# A nanobody against a RelE/StbE family toxin

A tryptophan flanked by two glutamates marks this site on the target, a RelE/StbE family addiction module toxin. Beside its loop lie strands bearing hydrophobic side chains.

Target: MLNAEYTKAFQRDIKRLKRKHVDFTELKNVIRLVLEDTDEAKETLRRRHRAHRLQGGEWERVVECHVGNAGDWLAVWIREDGTAWFLRTGTHEEIFGN

Starting nanobody: DVQLVESGGGLVQPGGSLRLSCAASGFTSGIAVMSWFRQAPGKEREFIGAIIIKFDFVYYAVSEKGRFTISRDNSKNTLYLQMNSLRPEDTAVYYCAASPRTRRLRSESSYAYWGQGTLVTVSS

Folding the sequences together gives this model.
Amino acid sequence: MLNAEYTKAFQRDIKRLKRKHVDFTELKNVIRLVLEDTDEAKETLRRRHRAHRLQGGEWERVVECHVGNAGDWLAVWIREDGTAWFLRTGTHEEIFGN
Amino acid sequence: DVQLVESGGGLVQPGGSLRLSCAASGFTSGIAVMSWFRQAPGKEREFIGAIIIKFDFVYYAVSEKGRFTISRDNSKNTLYLQMNSLRPEDTAVYYCAASPRTRRLRSESSYAYWGQGTLVTVSS
Repeated sequence: MLNAEYTKAFQRDIKRLKRKHVDFTELKNVIRLVLEDTDEAKETLRRRHRAHRLQGGEWERVVECHVGNAGDWLAVWIREDGTAWFLRTGTHEEIFGN
Repeated sequence: DVQLVESGGGLVQPGGSLRLSCAASGFTSGIAVMSWFRQAPGKEREFIGAIIIKFDFVYYAVSEKGRFTISRDNSKNTLYLQMNSLRPEDTAVYYCAASPRTRRLRSESSYAYWGQGTLVTVSS
């Protein structure tokens, strides 16, 4: 089971989402599965949440997934030294800046 | 290719501070990670910390948390290491490194580009 760290940017993203009164159930489930780090949890992230490494080669250790079934909601993290660092959560535009 | 040049090293008394700079040139648009390492005489190169540029995320070695700060300026081509409360055991050659990929951040084999180093000596 991985340790969890939440960046200041992730915490700001959470505050923004709280002000919009979104349901955090699926994000909590994504976080739990990331921290669990079993083969089964990774497969669930891949199948249910479309977890994948960011494209382009330069971001190959950075992982994103879709939090819900509908809408544009992503979670982004990196795994390093037994720790999962949650970097951002929100829309594609909010995270990647379109 | 990317070229990295460190500067700001020198002699400082215990308890002092120094700010190191690493200027990057060449194909800098391909850099995803920049990092600081150091090597004391007769020892292996030691990871200090790294920044993932796209997310402005800084990851520090546990032993250096609190005394050292990694940052970048507005130009995006210069990495800094602010070192405070320096001790004699901080004496080392300090290296800037860069990688086009977010590989294992602590591993020196993850970094394709290295500077020549800048010497920091902490002594009375």

All structures and effects on binding here are computed predictions, with no laboratory measurement behind them. Numbering is sequential along each chain. Swapped residues always belong to the binder, and the residues they touch belong to the target. Each mutant is compared with the parent sequence, the best design so far, and replaces it only by ranking higher.

## CDR2 and the target's strands

Q: In CDR2, F57 lies against the target's T7, I78, W85 and L87, while R103 in CDR3 grazes E60 and R61. What do F57T and R103W do?

A: The mutant ranks lower and has no reliable placement. Lost aromatic packing or added bulk at 103 could be responsible.

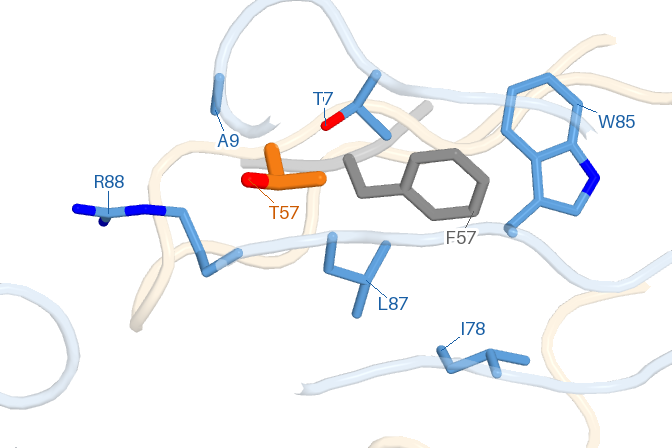
F57T, with the old side chain gray, the new one orange, and target residues including T7, I78, W85 and L87 blue. These views use one predicted model apiece and draw its polar contacts as dashes; the text goes by what most predictions agree on, which may be fewer bonds.

Q: Also in CDR2, F55 nestles among the target's L54, V62, V76, L87 and F96. How does F55L fare alongside F57W?

A: Predicted binding is weaker, and the pose is uncertain. Both side chains stay hydrophobic, so shape may matter too.

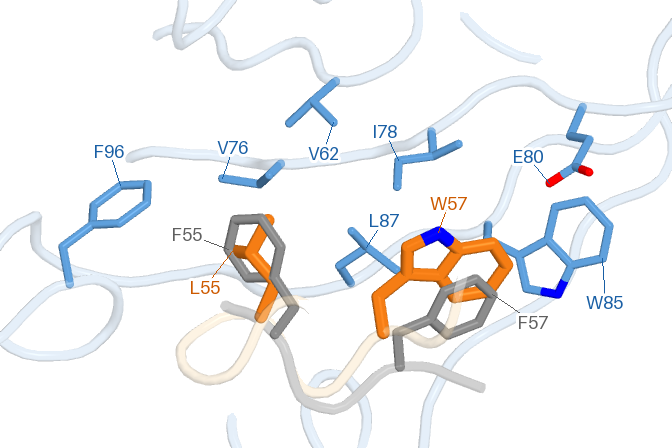
F55L and F57W near the target's V62, V76, W85 and L87.

## Around the tryptophan loop

Q: A32 in CDR1 and T102 in CDR3 both touch the target's W59, and T102 hydrogen-bonds to the backbone of E58, E60 and R61. What follows from A32R with T102V?

A: This mutant ranks far higher and becomes the parent sequence. R32 lies along E58 and W59, while V102 rests on W59 and pairs its backbone with E58, E60 and R61. Arginine plausibly suits the acidic loop, and valine the tryptophan ring, but their contributions cannot be separated.

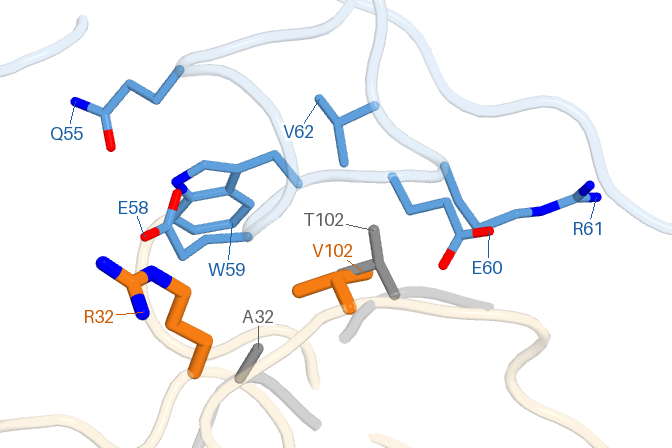
T102V and A32R beside the target's E58, W59, E60 and R61.

Q: The binder's F55 and F57 share the target's L87, and V102 touches W59. What if F55L, F57L and V102A trim all three?

A: The result is a far poorer predicted binder, without a dependable pose. The smaller side chains probably cover too little hydrophobic surface.

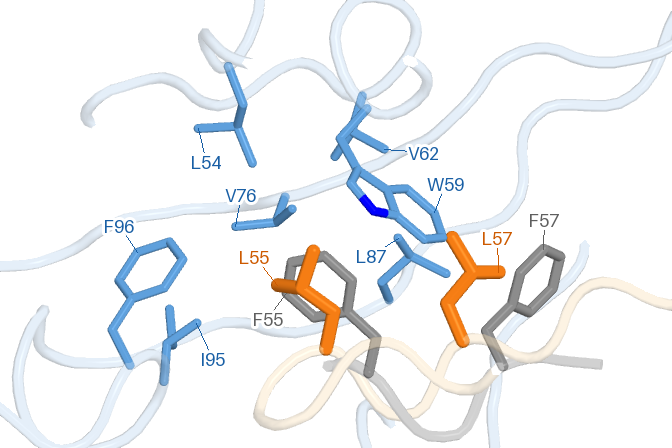
F55L and F57L near the target's W59, V62, L87 and F96.

Q: K54 in CDR2 touches W59 and F96 and hydrogen-bonds to the F96 backbone; R106 in CDR3 forms a salt bridge with D81. Where do K54M and R106S lead?

A: Predicted binding is stronger, and both swaps carry forward. M54 keeps both aromatic partners, which may prefer an uncharged neighbour. S106 only brushes the target's D81, but the binder's R104 takes over that salt bridge.

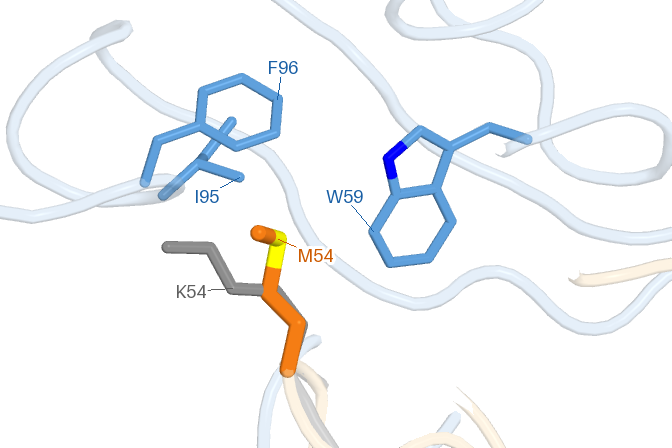
K54M beside the target's W59, I95 and F96.

Q: M54 now touches W59 and F96, R104 pairs with D81, and A112 in CDR3 has no steady partner. What about M54R, R104S and A112Q?

A: The mutant ranks lower. R54 hydrogen-bonds to the F96 backbone and S104 to E80, which perhaps fails to repay the lost salt bridge or the charge returned beside aromatic rings.

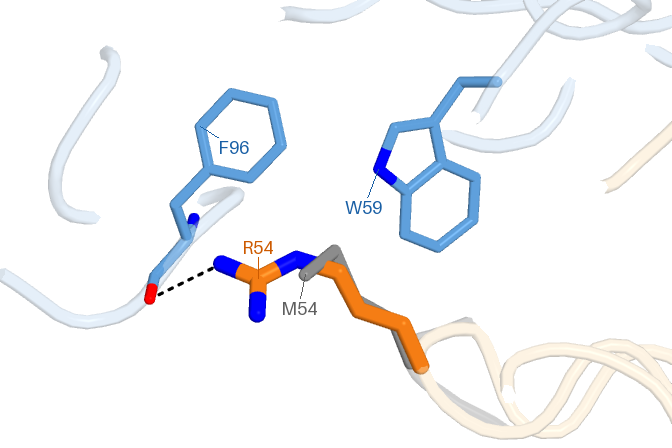
M54R with the target's W59 and F96.

## Where CDR2 and CDR3 meet the strands

Q: F57 still covers T7, I78, W85 and L87, while R103 and R104 form salt bridges with E60 and D81, respectively. What happens with F57S, R103G and R104F?

A: This is a better predicted binder and the new parent sequence. S57 touches T7 and L87 and hydrogen-bonds to the L87 backbone, G103 bonds through its backbone to R61, and F104 lies against R61 and E80. The binder's R32 also gains a salt bridge with E58, I52 reaches L87, and F55 reaches I95. Although other contacts disappear, smaller residues may let both loops settle more favorably.

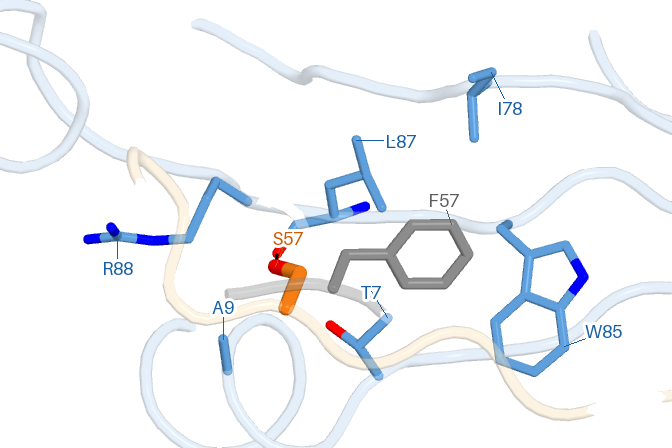
F57S near the target's T7, I78, W85 and L87.

Q: I52 in CDR2 touches L87, and F55 sits among W59, V62, V76, L87, R88, I95 and F96. How do I52W and F55G fare?

A: Predicted binding is far weaker, and no clear pose emerges. Glycine probably leaves the pocket empty, and tryptophan may crowd its neighbours.

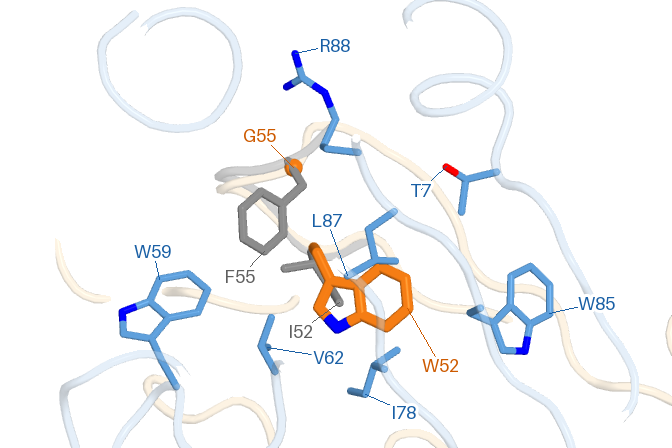
F55G and I52W, laid onto the parent's pose, near the target's W59, V62, W85 and L87.

Q: V102 fits against W59 and V62, and S106 now hydrogen-bonds to E80 and D81. What comes of V102W with S106K?

A: The mutant ranks far lower and cannot be placed reliably. Tryptophan may be too large here, though lysine could share the blame.

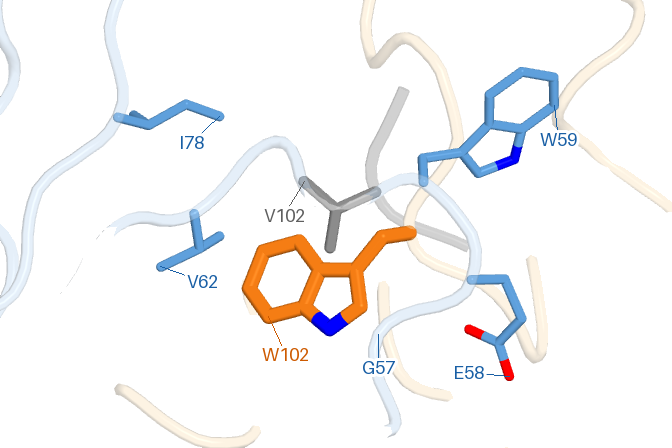
V102W beside the target's E58, W59, V62 and I78.

## The acidic edges

Q: R32 touches W59 and pairs with E58, while S106 bonds to E80 and D81. What if R32A and S106R restore the starting residues?

A: Predicted binding is far weaker. R106 regains its salt bridge with D81, but A32 touches only W59, so losing E58 is a likely cost.

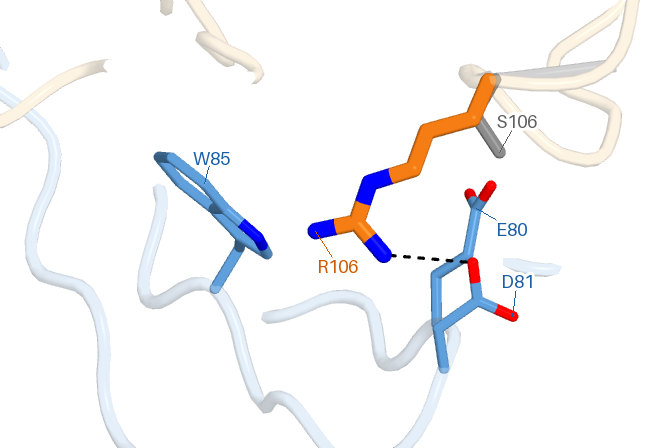
S106R with the target's E80, D81 and W85.

Q: With R32 on E58, V102 on W59 and V62, and S106 on E80 and D81, how does the combination R32K, V102T and S106R rank?

A: It ranks far lower. K32 touches E58 and W59 without the salt bridge, and T102 loses the target's V62, although R106 pairs with D81. Similar charge at 32 and similar size at 102 may not be enough.

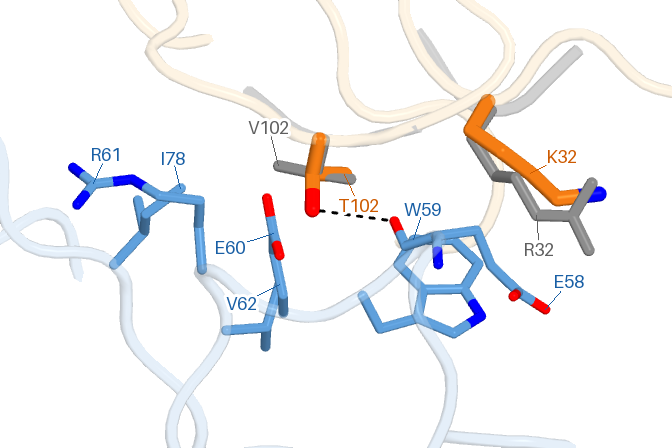
V102T and R32K near the target's E58, W59 and V62.

Q: Y59 in CDR2 rests on the target's E80 and W85, and V102 on W59 and V62. What do Y59G and V102Y bring?

A: They give a far poorer predicted binder with no settled pose. Removing one ring may leave a gap, while adding another may crowd the loop.

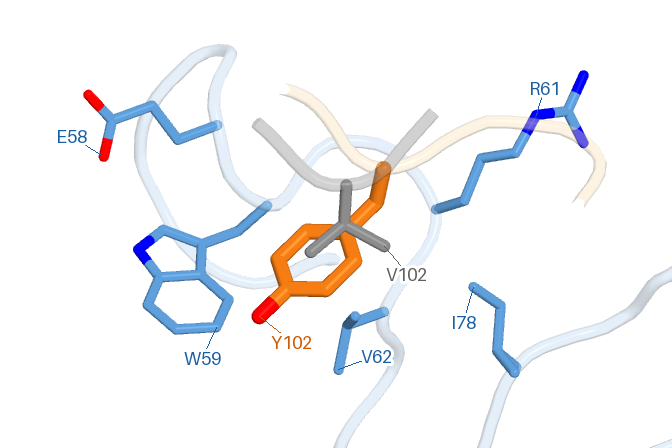
V102Y beside the target's W59, R61, V62 and I78.

## The hydrophobic pocket and its rim

Q: R32 pairs with E58, P100 in CDR3 grazes it, and S57 touches T7 and L87. What is the effect of R32H, S57E and P100I?

A: The mutant ranks far lower, and its contacts are uncertain. Mostly neutral histidine would struggle to keep the salt bridge, and glutamate may fit poorly against L87.

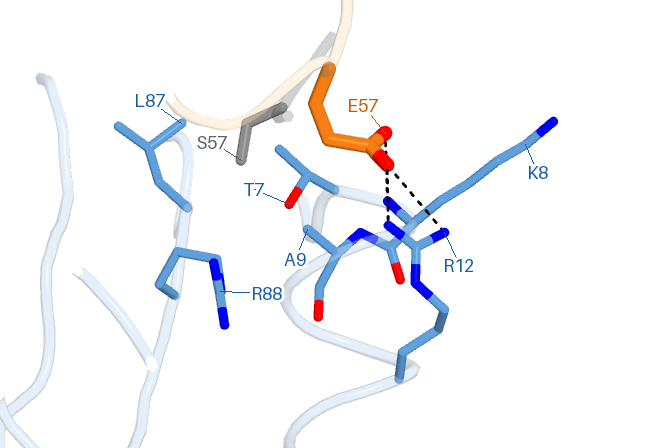
S57E near the target's T7, R12, L87 and R88.

Q: F55 occupies the pocket around the target's V76 and F96, and S106 bonds to E80 and D81. What about F55S with S106I?

A: Predicted binding is far weaker, with no trustworthy pose. Both swaps plausibly mismatch their surroundings: a small polar group in a greasy pocket, and a greasy group beside acids.

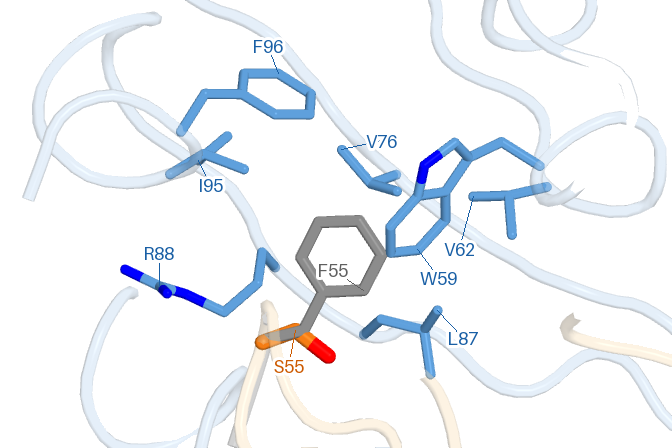
F55S, laid onto the parent's pose, among the target's V62, V76, L87 and F96.

Q: M54 touches W59 and F96, S57 bonds to L87, and F104 lies on R61 and E80. How do M54R, S57F and F104S fare?

A: The mutant ranks lower. R54 loses W59, F57 gains W85 but lacks the L87 hydrogen bond, and S104 bonds to E80. The binder's R32 loses its salt bridge, I52 leaves L87 and F55 leaves I95, suggesting a less favorable seating.

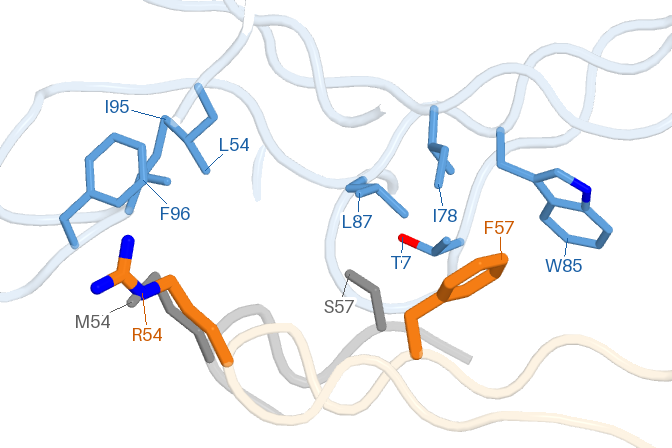
S57F and M54R near the target's T7, W85, L87 and F96.

Q: F55 fills the pocket beside W59, while R101 in CDR3 bonds to the G57 backbone, touches E58 and pairs with E60. What follows from F55Y and R101H?

A: This is a far poorer predicted binder. Y55 stays in the pocket but loses W59 and L87, H101 keeps only E58, and the binder's D56 loses its salt bridge with R12. Either an awkward hydroxyl or the lost charge pairing could explain it.

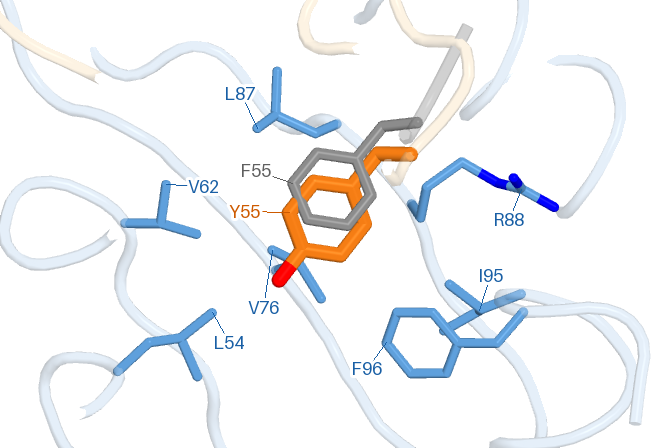
F55Y among the target's L54, V62, V76, R88 and F96.

Q: V33 in CDR1 makes no steady target contact, and S57 touches T7 and L87. What happens with V33A and S57F?

A: The mutant ranks far lower. F57 recovers its original partners, yet the binder's R32, I52 and F55 lose the same contacts as in the previous S57F mutant. The ring may prop the binder out of position, though V33A could disturb the nanobody itself.

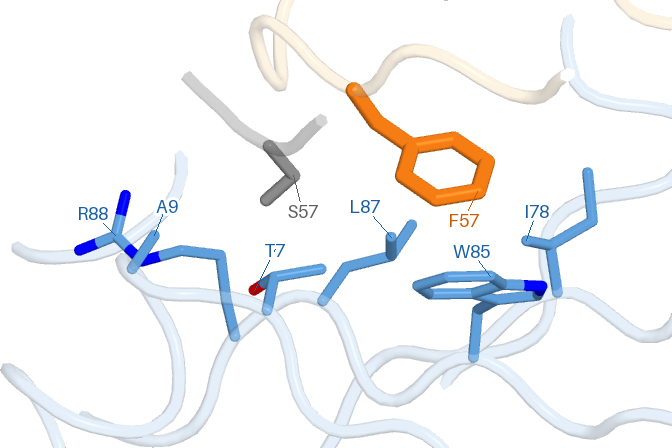
S57F beside the target's T7, I78, W85 and L87.

Q: D56 in CDR2 pairs with R12, G103 bonds to R61, and S106 to E80 and D81. Where do D56S, G103P and S106G lead?

A: Predicted binding is weaker. P103 and G106 keep their backbone hydrogen bonds, but S56 merely brushes A9. Losing the salt bridge and the hydroxyl at 106 probably contributes.

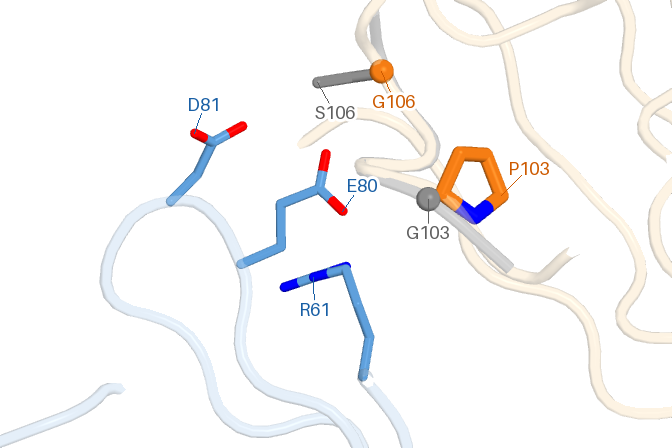
S106G and G103P with the target's R61, E80 and D81.

## The whole interface

The best design comes from the seventh mutant and carries A32R, K54M, F57S, T102V, R103G, R104F and R106S. It ranks far higher than the start, and its interface is predicted with confidence.

Final nanobody: DVQLVESGGGLVQPGGSLRLSCAASGFTSGIRVMSWFRQAPGKEREFIGAIIIMFDSVYYAVSEKGRFTISRDNSKNTLYLQMNSLRPEDTAVYYCAASPRVGFLSSESSYAYWGQGTLVTVSS

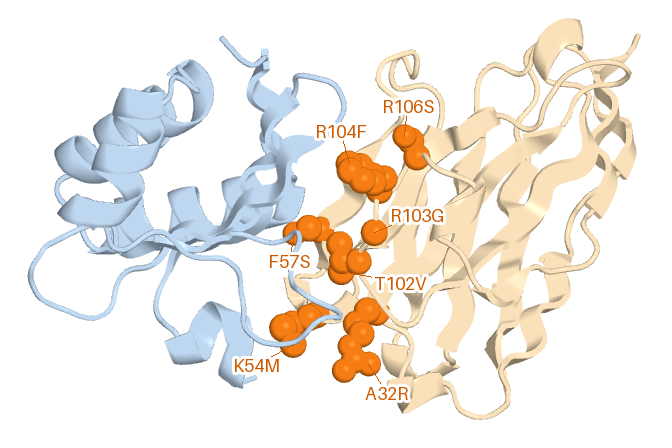
The final complex, with the target pale blue, the binder pale orange, and side chains that differ from the start as orange spheres.

Every mutant combines swaps, so preferences at single positions remain inferences. In the binder's CDR2, the predictions favor phenylalanine at 55 for the hydrophobic pocket, methionine at 54 against the target's W59 and F96, and a small hydrogen-bonding serine at 57. An acid at 56 pairs with the target's R12, and tyrosine at 59 covers E80 and W85.

Along the target's acidic loop, they favor arginines at binder positions 32 and 101 and a compact valine at 102. Glycine at 103, phenylalanine at 104 and serine at 106 extend the interface across the target's R61, E80 and D81. The predictions argue against replacing F55, putting large rings at 57 or 102, and returning positive charge to 54 or 106, even where it offers a hydrogen bond or salt bridge.